Mutating a nanobody against WD repeat-containing protein 47-like

The starting design is a 119-residue nanobody (VHH) that sits across strands and loops of its target, WD repeat-containing protein 47-like from Archosauria. All structures and binding changes here are computed predictions, not measurements. Numbering is sequential along each chain.

Target, possibly a single domain: MFFLLGSAVASVAVDPSGRLLATGQEDSSCMLYDIRGGRMVQSYHPHSSDVRSVRFSPGAHYLLTGSYDMKIKVTDLQGDLTKQLPIMVIGEHKDKVIQCRWHTQDLSFLSSSADRTVTLWTYNG

Starting design: QVQLAETGGGLVQPGGARTLSCAASESIVGKFVMGWYRQAPGKPRELVAEISSSGRTYYGDSLKGRFTISRDNAANTVNLQMNNLAPEDTALYYCNALRFTDRGALNYWGQGTQVTVSS

Computed backbone of the complex, before any changes:
Amino acid sequence: MFFLLGSAVASVAVDPSGRLLATGQEDSSCMLYDIRGGRMVQSYHPHSSDVRSVRFSPGAHYLLTGSYDMKIKVTDLQGDLTKQLPIMVIGEHKDKVIQCRWHTQDLSFLSSSADRTVTLWTYNG
Amino acid sequence: QVQLAETGGGLVQPGGARTLSCAASESIVGKFVMGWYRQAPGKPRELVAEISSSGRTYYGDSLKGRFTISRDNAANTVNLQMNNLAPEDTALYYCNALRFTDRGALNYWGQGTQVTVSS
Repeated sequence: MFFLLGSAVASVAVDPSGRLLATGQEDSSCMLYDIRGGRMVQSYHPHSSDVRSVRFSPGAHYLLTGSYDMKIKVTDLQGDLTKQLPIMVIGEHKDKVIQCRWHTQDLSFLSSSADRTVTLWTYNG
Repeated sequence: QVQLAETGGGLVQPGGARTLSCAASESIVGKFVMGWYRQAPGKPRELVAEISSSGRTYYGDSLKGRFTISRDNAANTVNLQMNNLAPEDTALYYCNALRFTDRGALNYWGQGTQVTVSS
């Protein structure tokens, strides 16, 4: 199955359970697609520039996004996906974010950036 | 500071069953992604199960459908029912609570409860 998005698609991910597909676009948008229901759920704008990396947390409770706006954000997917989604800034680089990935052993994440760094973002409660 | 306390560990025979429970010191179970992780000696910590604030569950691939996570928001607890236990399930089992906010991440771990499967 193919679907056309209104902007260049820079990143794509499928959650490990096969429930959701997410894309990140050069127009700063993300799209969520319900694989099991066969329908687009919504498109939203978490960033102010290209969304170059999208990644699901293991249970797809969160979507991790990295953008040329230098920010790393998380979208909360636990509620009604057809409504406005909570979005939080969880990291920032000094230049474009190129990739971000979950570090599955302790729920941290890694990012790479045009600022010439690779950063491990860890959180203690 | 949120504290997570795991109970229910111990020695169990192969093929047996065990229920682990995690009690949180604050009313968080309905607000956080709650999870169970395990770590055997010399191995990395691995995801066992997660349950979202909306009740959606996710299980690690290695469990083969033998484990069930559930939560009780009124009791502020999350449980892991483990069935048909085998020696490879021997590990220290940790409760985890994770929530992202506009000020960063809240990521809490318990101290762990040991499950040992032996004849």

The binder's CDR2 lies against target Pro58, Gly59, His61 and Gln78, with Val33 of CDR1 alongside. CDR3 covers a largely hydrophobic patch that includes target Tyr62, Val74, Ile90, Trp102 and Leu107, and extends to the target's C-terminal end. Framework residues meet the target loop from Gln105 to Leu107. Each step makes one mutation in the incumbent, the best binder so far.

The binder bearing E50N, in CDR2, is predicted to outperform the starting design and becomes the incumbent. Glu50 hydrogen-bonds to target His61 and the backbone of target Gly59. The shorter, neutral Asn50 still bonds to His61 but takes target Pro58 as its backbone partner, which suggests that a compact amide fits this loop better.

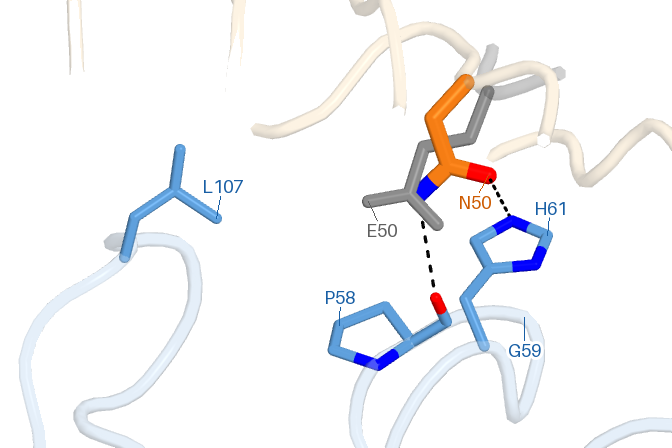
E50N near target Pro58, Gly59 and His61, with the old side chain gray, the new one orange and target residues blue. Throughout, dashed lines are the polar contacts of just the one model drawn; the discussion ignores those that don't recur across predictions.

As for S53R, also in CDR2, modelled binding improves, and the mutation is carried forward. Ser53 hydrogen-bonds to target Gln78 through both backbone and side chain. Arg53 keeps the backbone bond, rests against Gln78 and forms a salt bridge with target Asp76, the likely source of the gain.

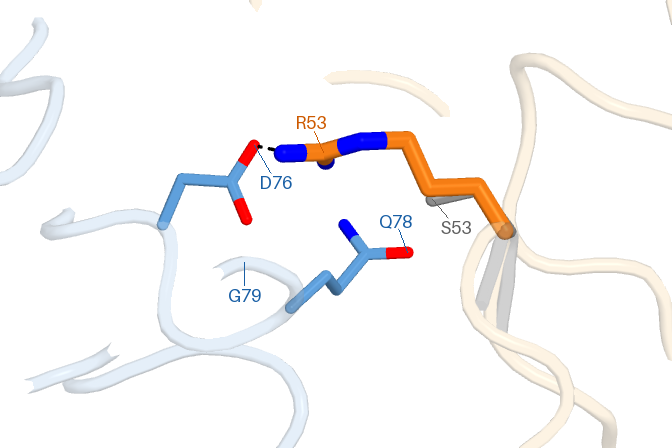
S53R beside target Asp76 and Gln78.

In short, the prediction for S52H in CDR2 is much worse. Ser52 nestles against target His61 and Gln78, whereas the variant cannot be placed reliably on the target. An imidazole ring may be too bulky for that space.

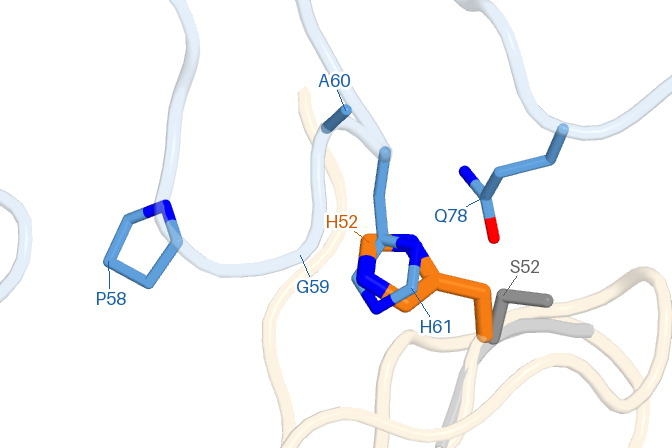
S52H, overlaid on the incumbent's pose, near target His61 and Gln78.

The binder bearing Y108F, in CDR3, is expected to perform like the incumbent, which stays. Tyr108 touches target Gly125, while Phe108, lacking the hydroxyl, makes no consistent contact. That interaction appears to contribute little.

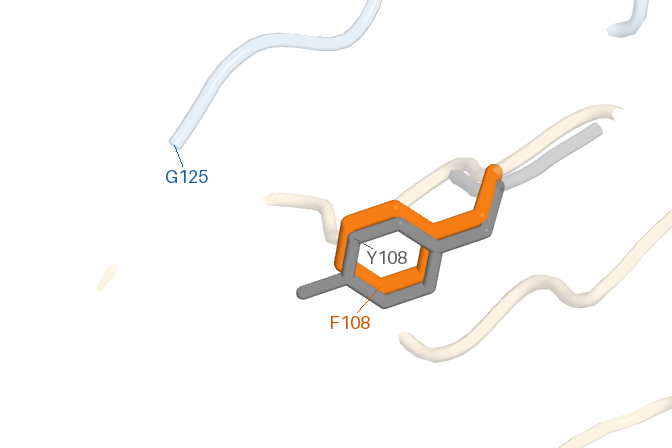
Y108F beside target Gly125.

With Y58T in CDR2, predicted binding ends up worse. The binder's Tyr58 lies over target Pro58 and Gly59, but threonine reaches only the glycine. Aromatic rings stack well on proline, so losing that pairing plausibly accounts for the cost, though nearby contacts also shift.

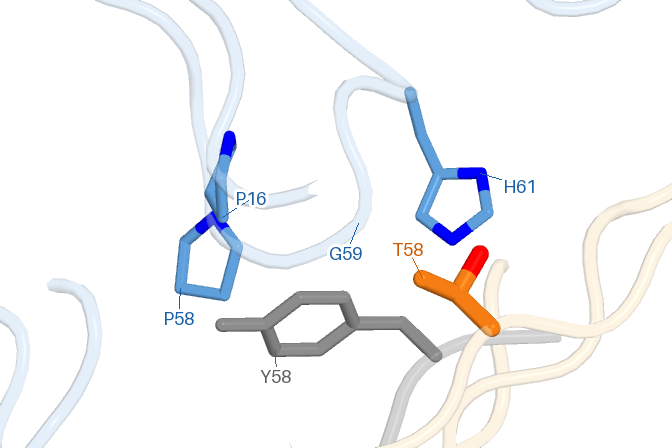
Y58T beside target Pro58 and Gly59.

For F100T in CDR3, the computed verdict is far worse. Phe100 sits among target Tyr62, Val74, Ile90 and Trp102, and its backbone hydrogen-bonds to that tyrosine. With threonine, no dependable binding mode emerges. A small polar side chain probably cannot fill this hydrophobic site.

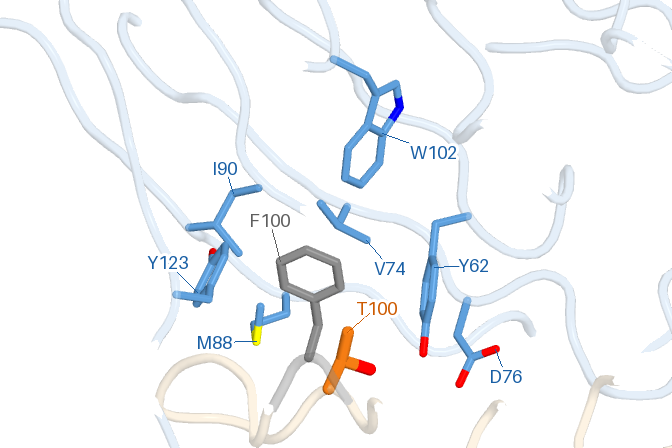
F100T among target Tyr62, Val74, Ile90 and Trp102.

The binder bearing A105F, in CDR3, roughly matches the incumbent in the model and is not kept. Ala105 touches target Tyr123, while the phenyl ring meets target Ser108, Phe109 and Thr122 instead. Binder Asn107 also loses its hydrogen bond to the Tyr123 backbone, so gains and losses may cancel.

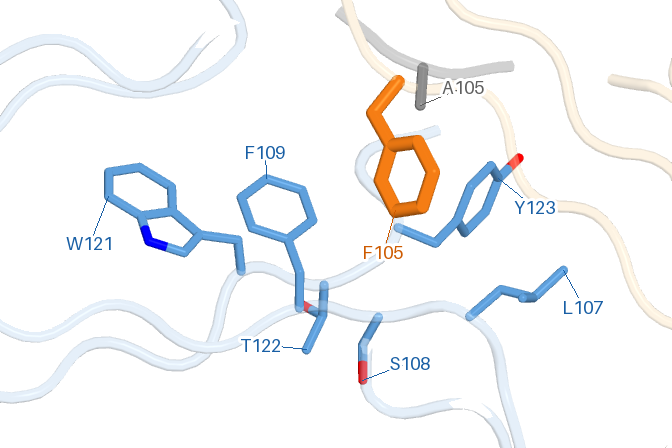
A105F near target Ser108, Phe109, Thr122 and Tyr123.

As for N50Y, the binder is predicted to bind much more weakly. Tyr50 presses against target His61 and Leu107 but gives up both of the asparagine's hydrogen bonds. Binder Pro44 and Leu47 lose their contacts too, suggesting that the ring displaces the framework. New CDR3 bonds to the backbone of target Val89 do not make up the difference.

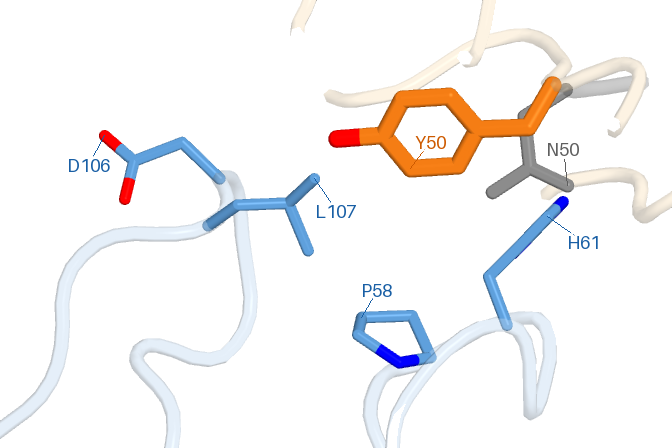
N50Y near target Pro58, His61 and Leu107.

In a word, the prediction for L98V in CDR3 is neutral, and leucine stays. Both side chains contact target Leu107, so the smaller one seems to do the same job, although binder Phe100 loses its backbone hydrogen bond to target Tyr62.

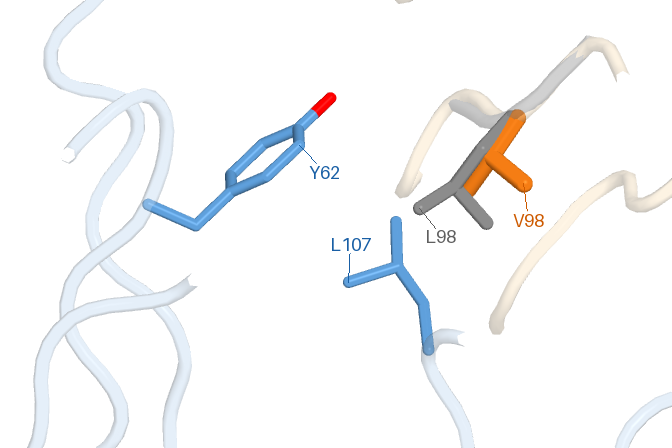
L98V beside target Tyr62 and Leu107.

The binder bearing V33Y, in CDR1, is predicted to fall far short of the incumbent. Val33 fits against target His61 and Tyr62, but the tyrosine variant finds no convincing placement. Crowding by the larger side chain is a plausible cause.

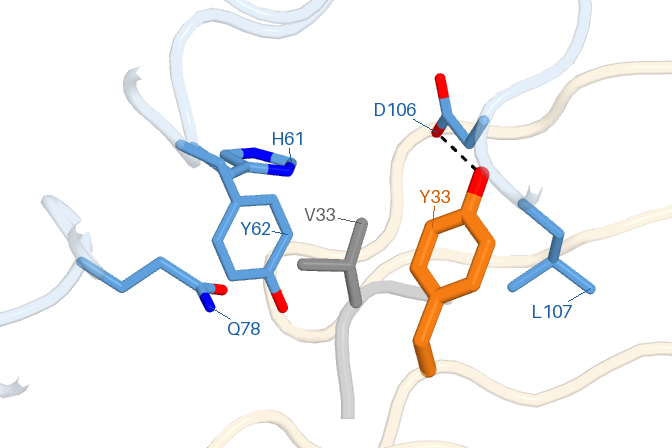
V33Y near target His61, Tyr62 and Gln78.

With N50W, modelled binding ends up far worse. The indole touches target Pro58, His61, Asp106 and Leu107, yet makes neither of the asparagine's hydrogen bonds. The same framework contacts disappear as with tyrosine, so broad packing seems a poor substitute for a compact polar fit here.

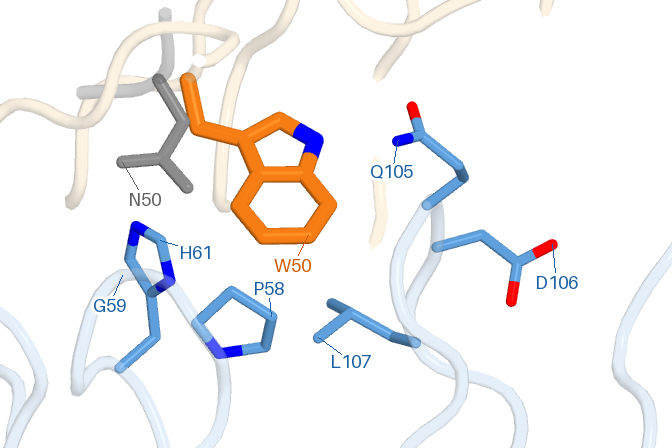
N50W among target Pro58, His61, Asp106 and Leu107.

For S52D, the computed verdict is neutral, so serine remains. Asp52 keeps the contacts with target His61 and Gln78 and adds a hydrogen bond to the histidine. Binder Ser54 meanwhile loses its bond to the Gln78 backbone, perhaps making this an even trade.

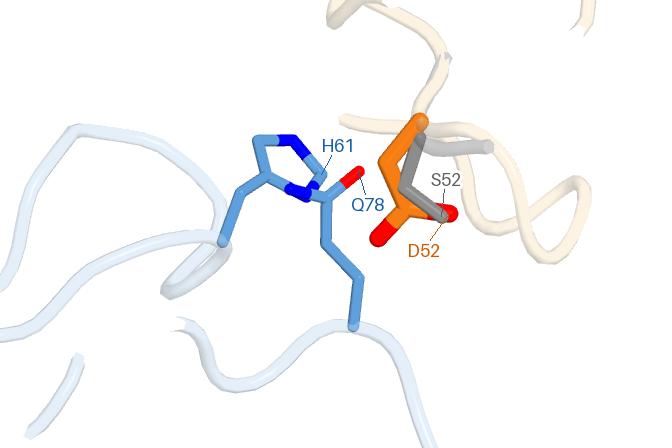
S52D beside target His61 and Gln78.

The binder bearing Y58I is expected to underperform the incumbent by a wide margin. The ring that covers target Pro58 and Gly59 is gone, and the variant's position on the target is uncertain. Together with the threonine step, this suggests that the loop prefers a flat aromatic face to a branched side chain, even a hydrophobic one.

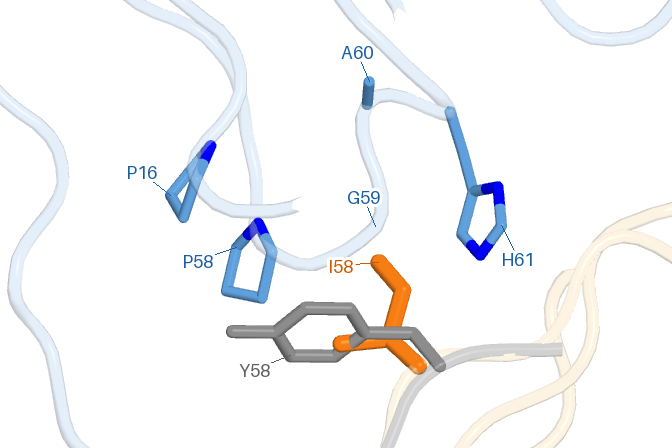
Y58I, overlaid on the incumbent's pose, near target Pro58 and Gly59.

As for A105D, predicted binding drops sharply. Alanine's methyl group rests on target Tyr123, while the aspartate variant yields no trustworthy arrangement. Since phenylalanine is tolerated here, charge or polarity is a likelier problem than size.

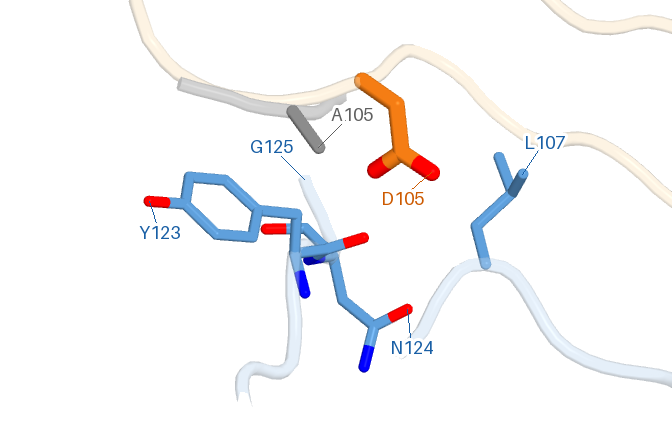
A105D near target Leu107, Tyr123 and Gly125.

Summed up in a word, L98W is worse in the model. Trp98 adds target Tyr62 to leucine's contact with target Leu107, but binder Asn50 loses its bond to the backbone of target Pro58, among other shifts. The broad indole may unsettle its neighbors.

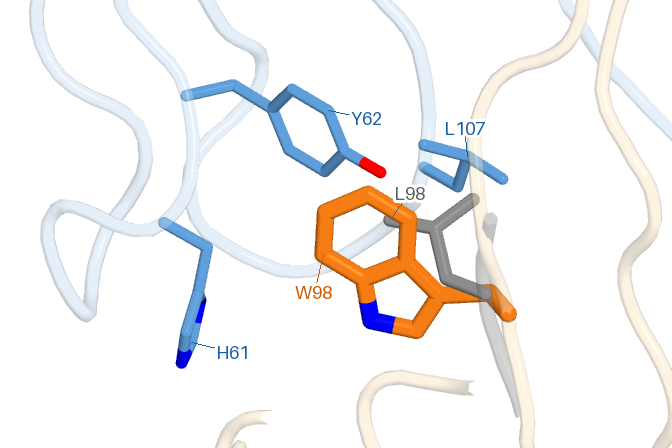
L98W beside target His61, Tyr62 and Leu107.

The binder bearing N50S is predicted to underperform the incumbent. Ser50 keeps the hydrogen bond to target His61 but loses the one to the backbone of target Pro58, apparently being too short to reach it. Of the residues tried at this position, only asparagine makes that bond.

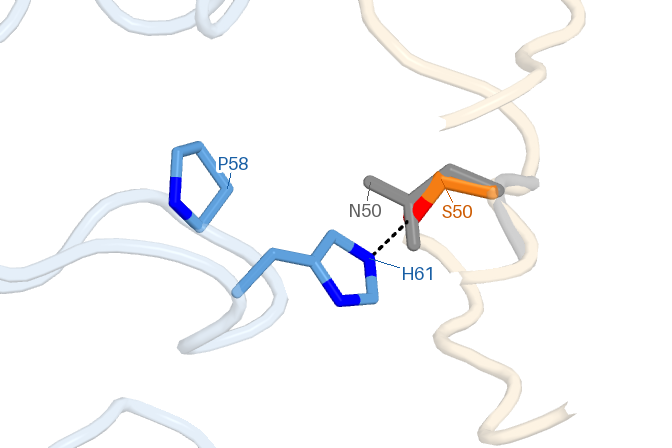
N50S beside target Pro58 and His61.

As for L98Y, the binder is predicted to bind better and becomes the incumbent. Leu98 contacts only target Leu107, whereas Tyr98, like tryptophan, also reaches target Tyr62, which binder Val33 no longer touches. This time, however, binder Asn50 keeps its bonds, and binder Arg45 and Asp102 gain hydrogen bonds to the backbones of target Gln105 and Val89, respectively. A single ring seems to extend the packing with less disruption.

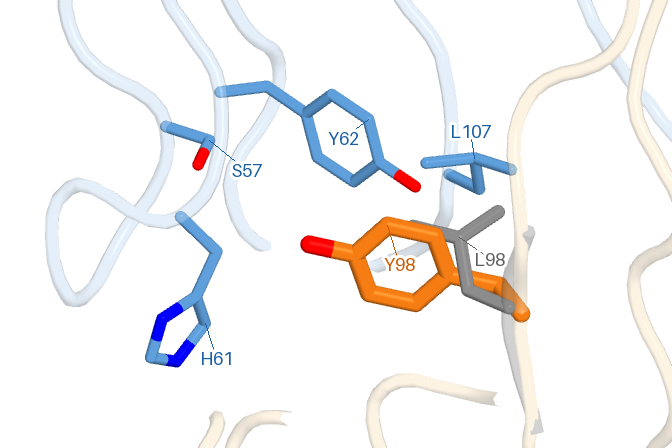
L98Y beside target His61, Tyr62 and Leu107.

For V33Q, the computed verdict is worse. Gln33 touches target His61 just as valine does, so its own contacts do not explain the drop. The cost may be indirect: binder Asn50 loses its bond to target Pro58, and binder Arg45 loses its hydrogen bond to target Gln105 and its salt bridge with target Asp106.

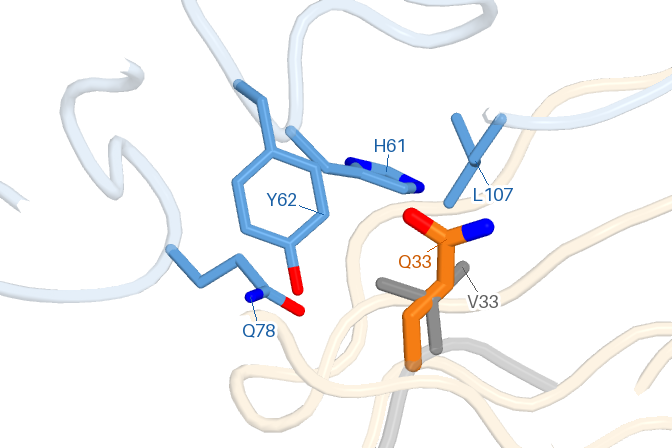
V33Q near target His61, Tyr62 and Gln78.

The best design carries E50N, S53R and L98Y, and is predicted to bind far better than the start, with a confidently modelled interface.

Final design: QVQLAETGGGLVQPGGARTLSCAASESIVGKFVMGWYRQAPGKPRELVANISRSGRTYYGDSLKGRFTISRDNAANTVNLQMNNLAPEDTALYYCNAYRFTDRGALNYWGQGTQVTVSS

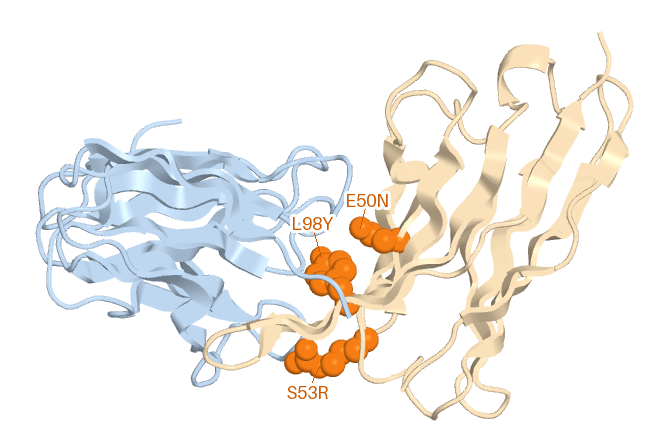
The final complex, with the target pale blue, the binder pale orange and the mutated side chains as orange spheres.

The predictions favor aromatic rings at three binder positions: Phe100 in the target's hydrophobic patch, Tyr98 against target Tyr62 and Leu107, and Tyr58 over target Pro58 and Gly59. They also favor well-matched polar contacts from CDR2, with Asn50 bridging target His61 and the Pro58 backbone, and Arg53 pairing with target Asp76. Binder positions 33, 50 and 52, clustered around target His61, do best with compact side chains. The changes to avoid are rings at those three positions, glutamine at 33, serine at 50, tryptophan at 98, aspartate at 105, and removal of the ring at 58 or 100.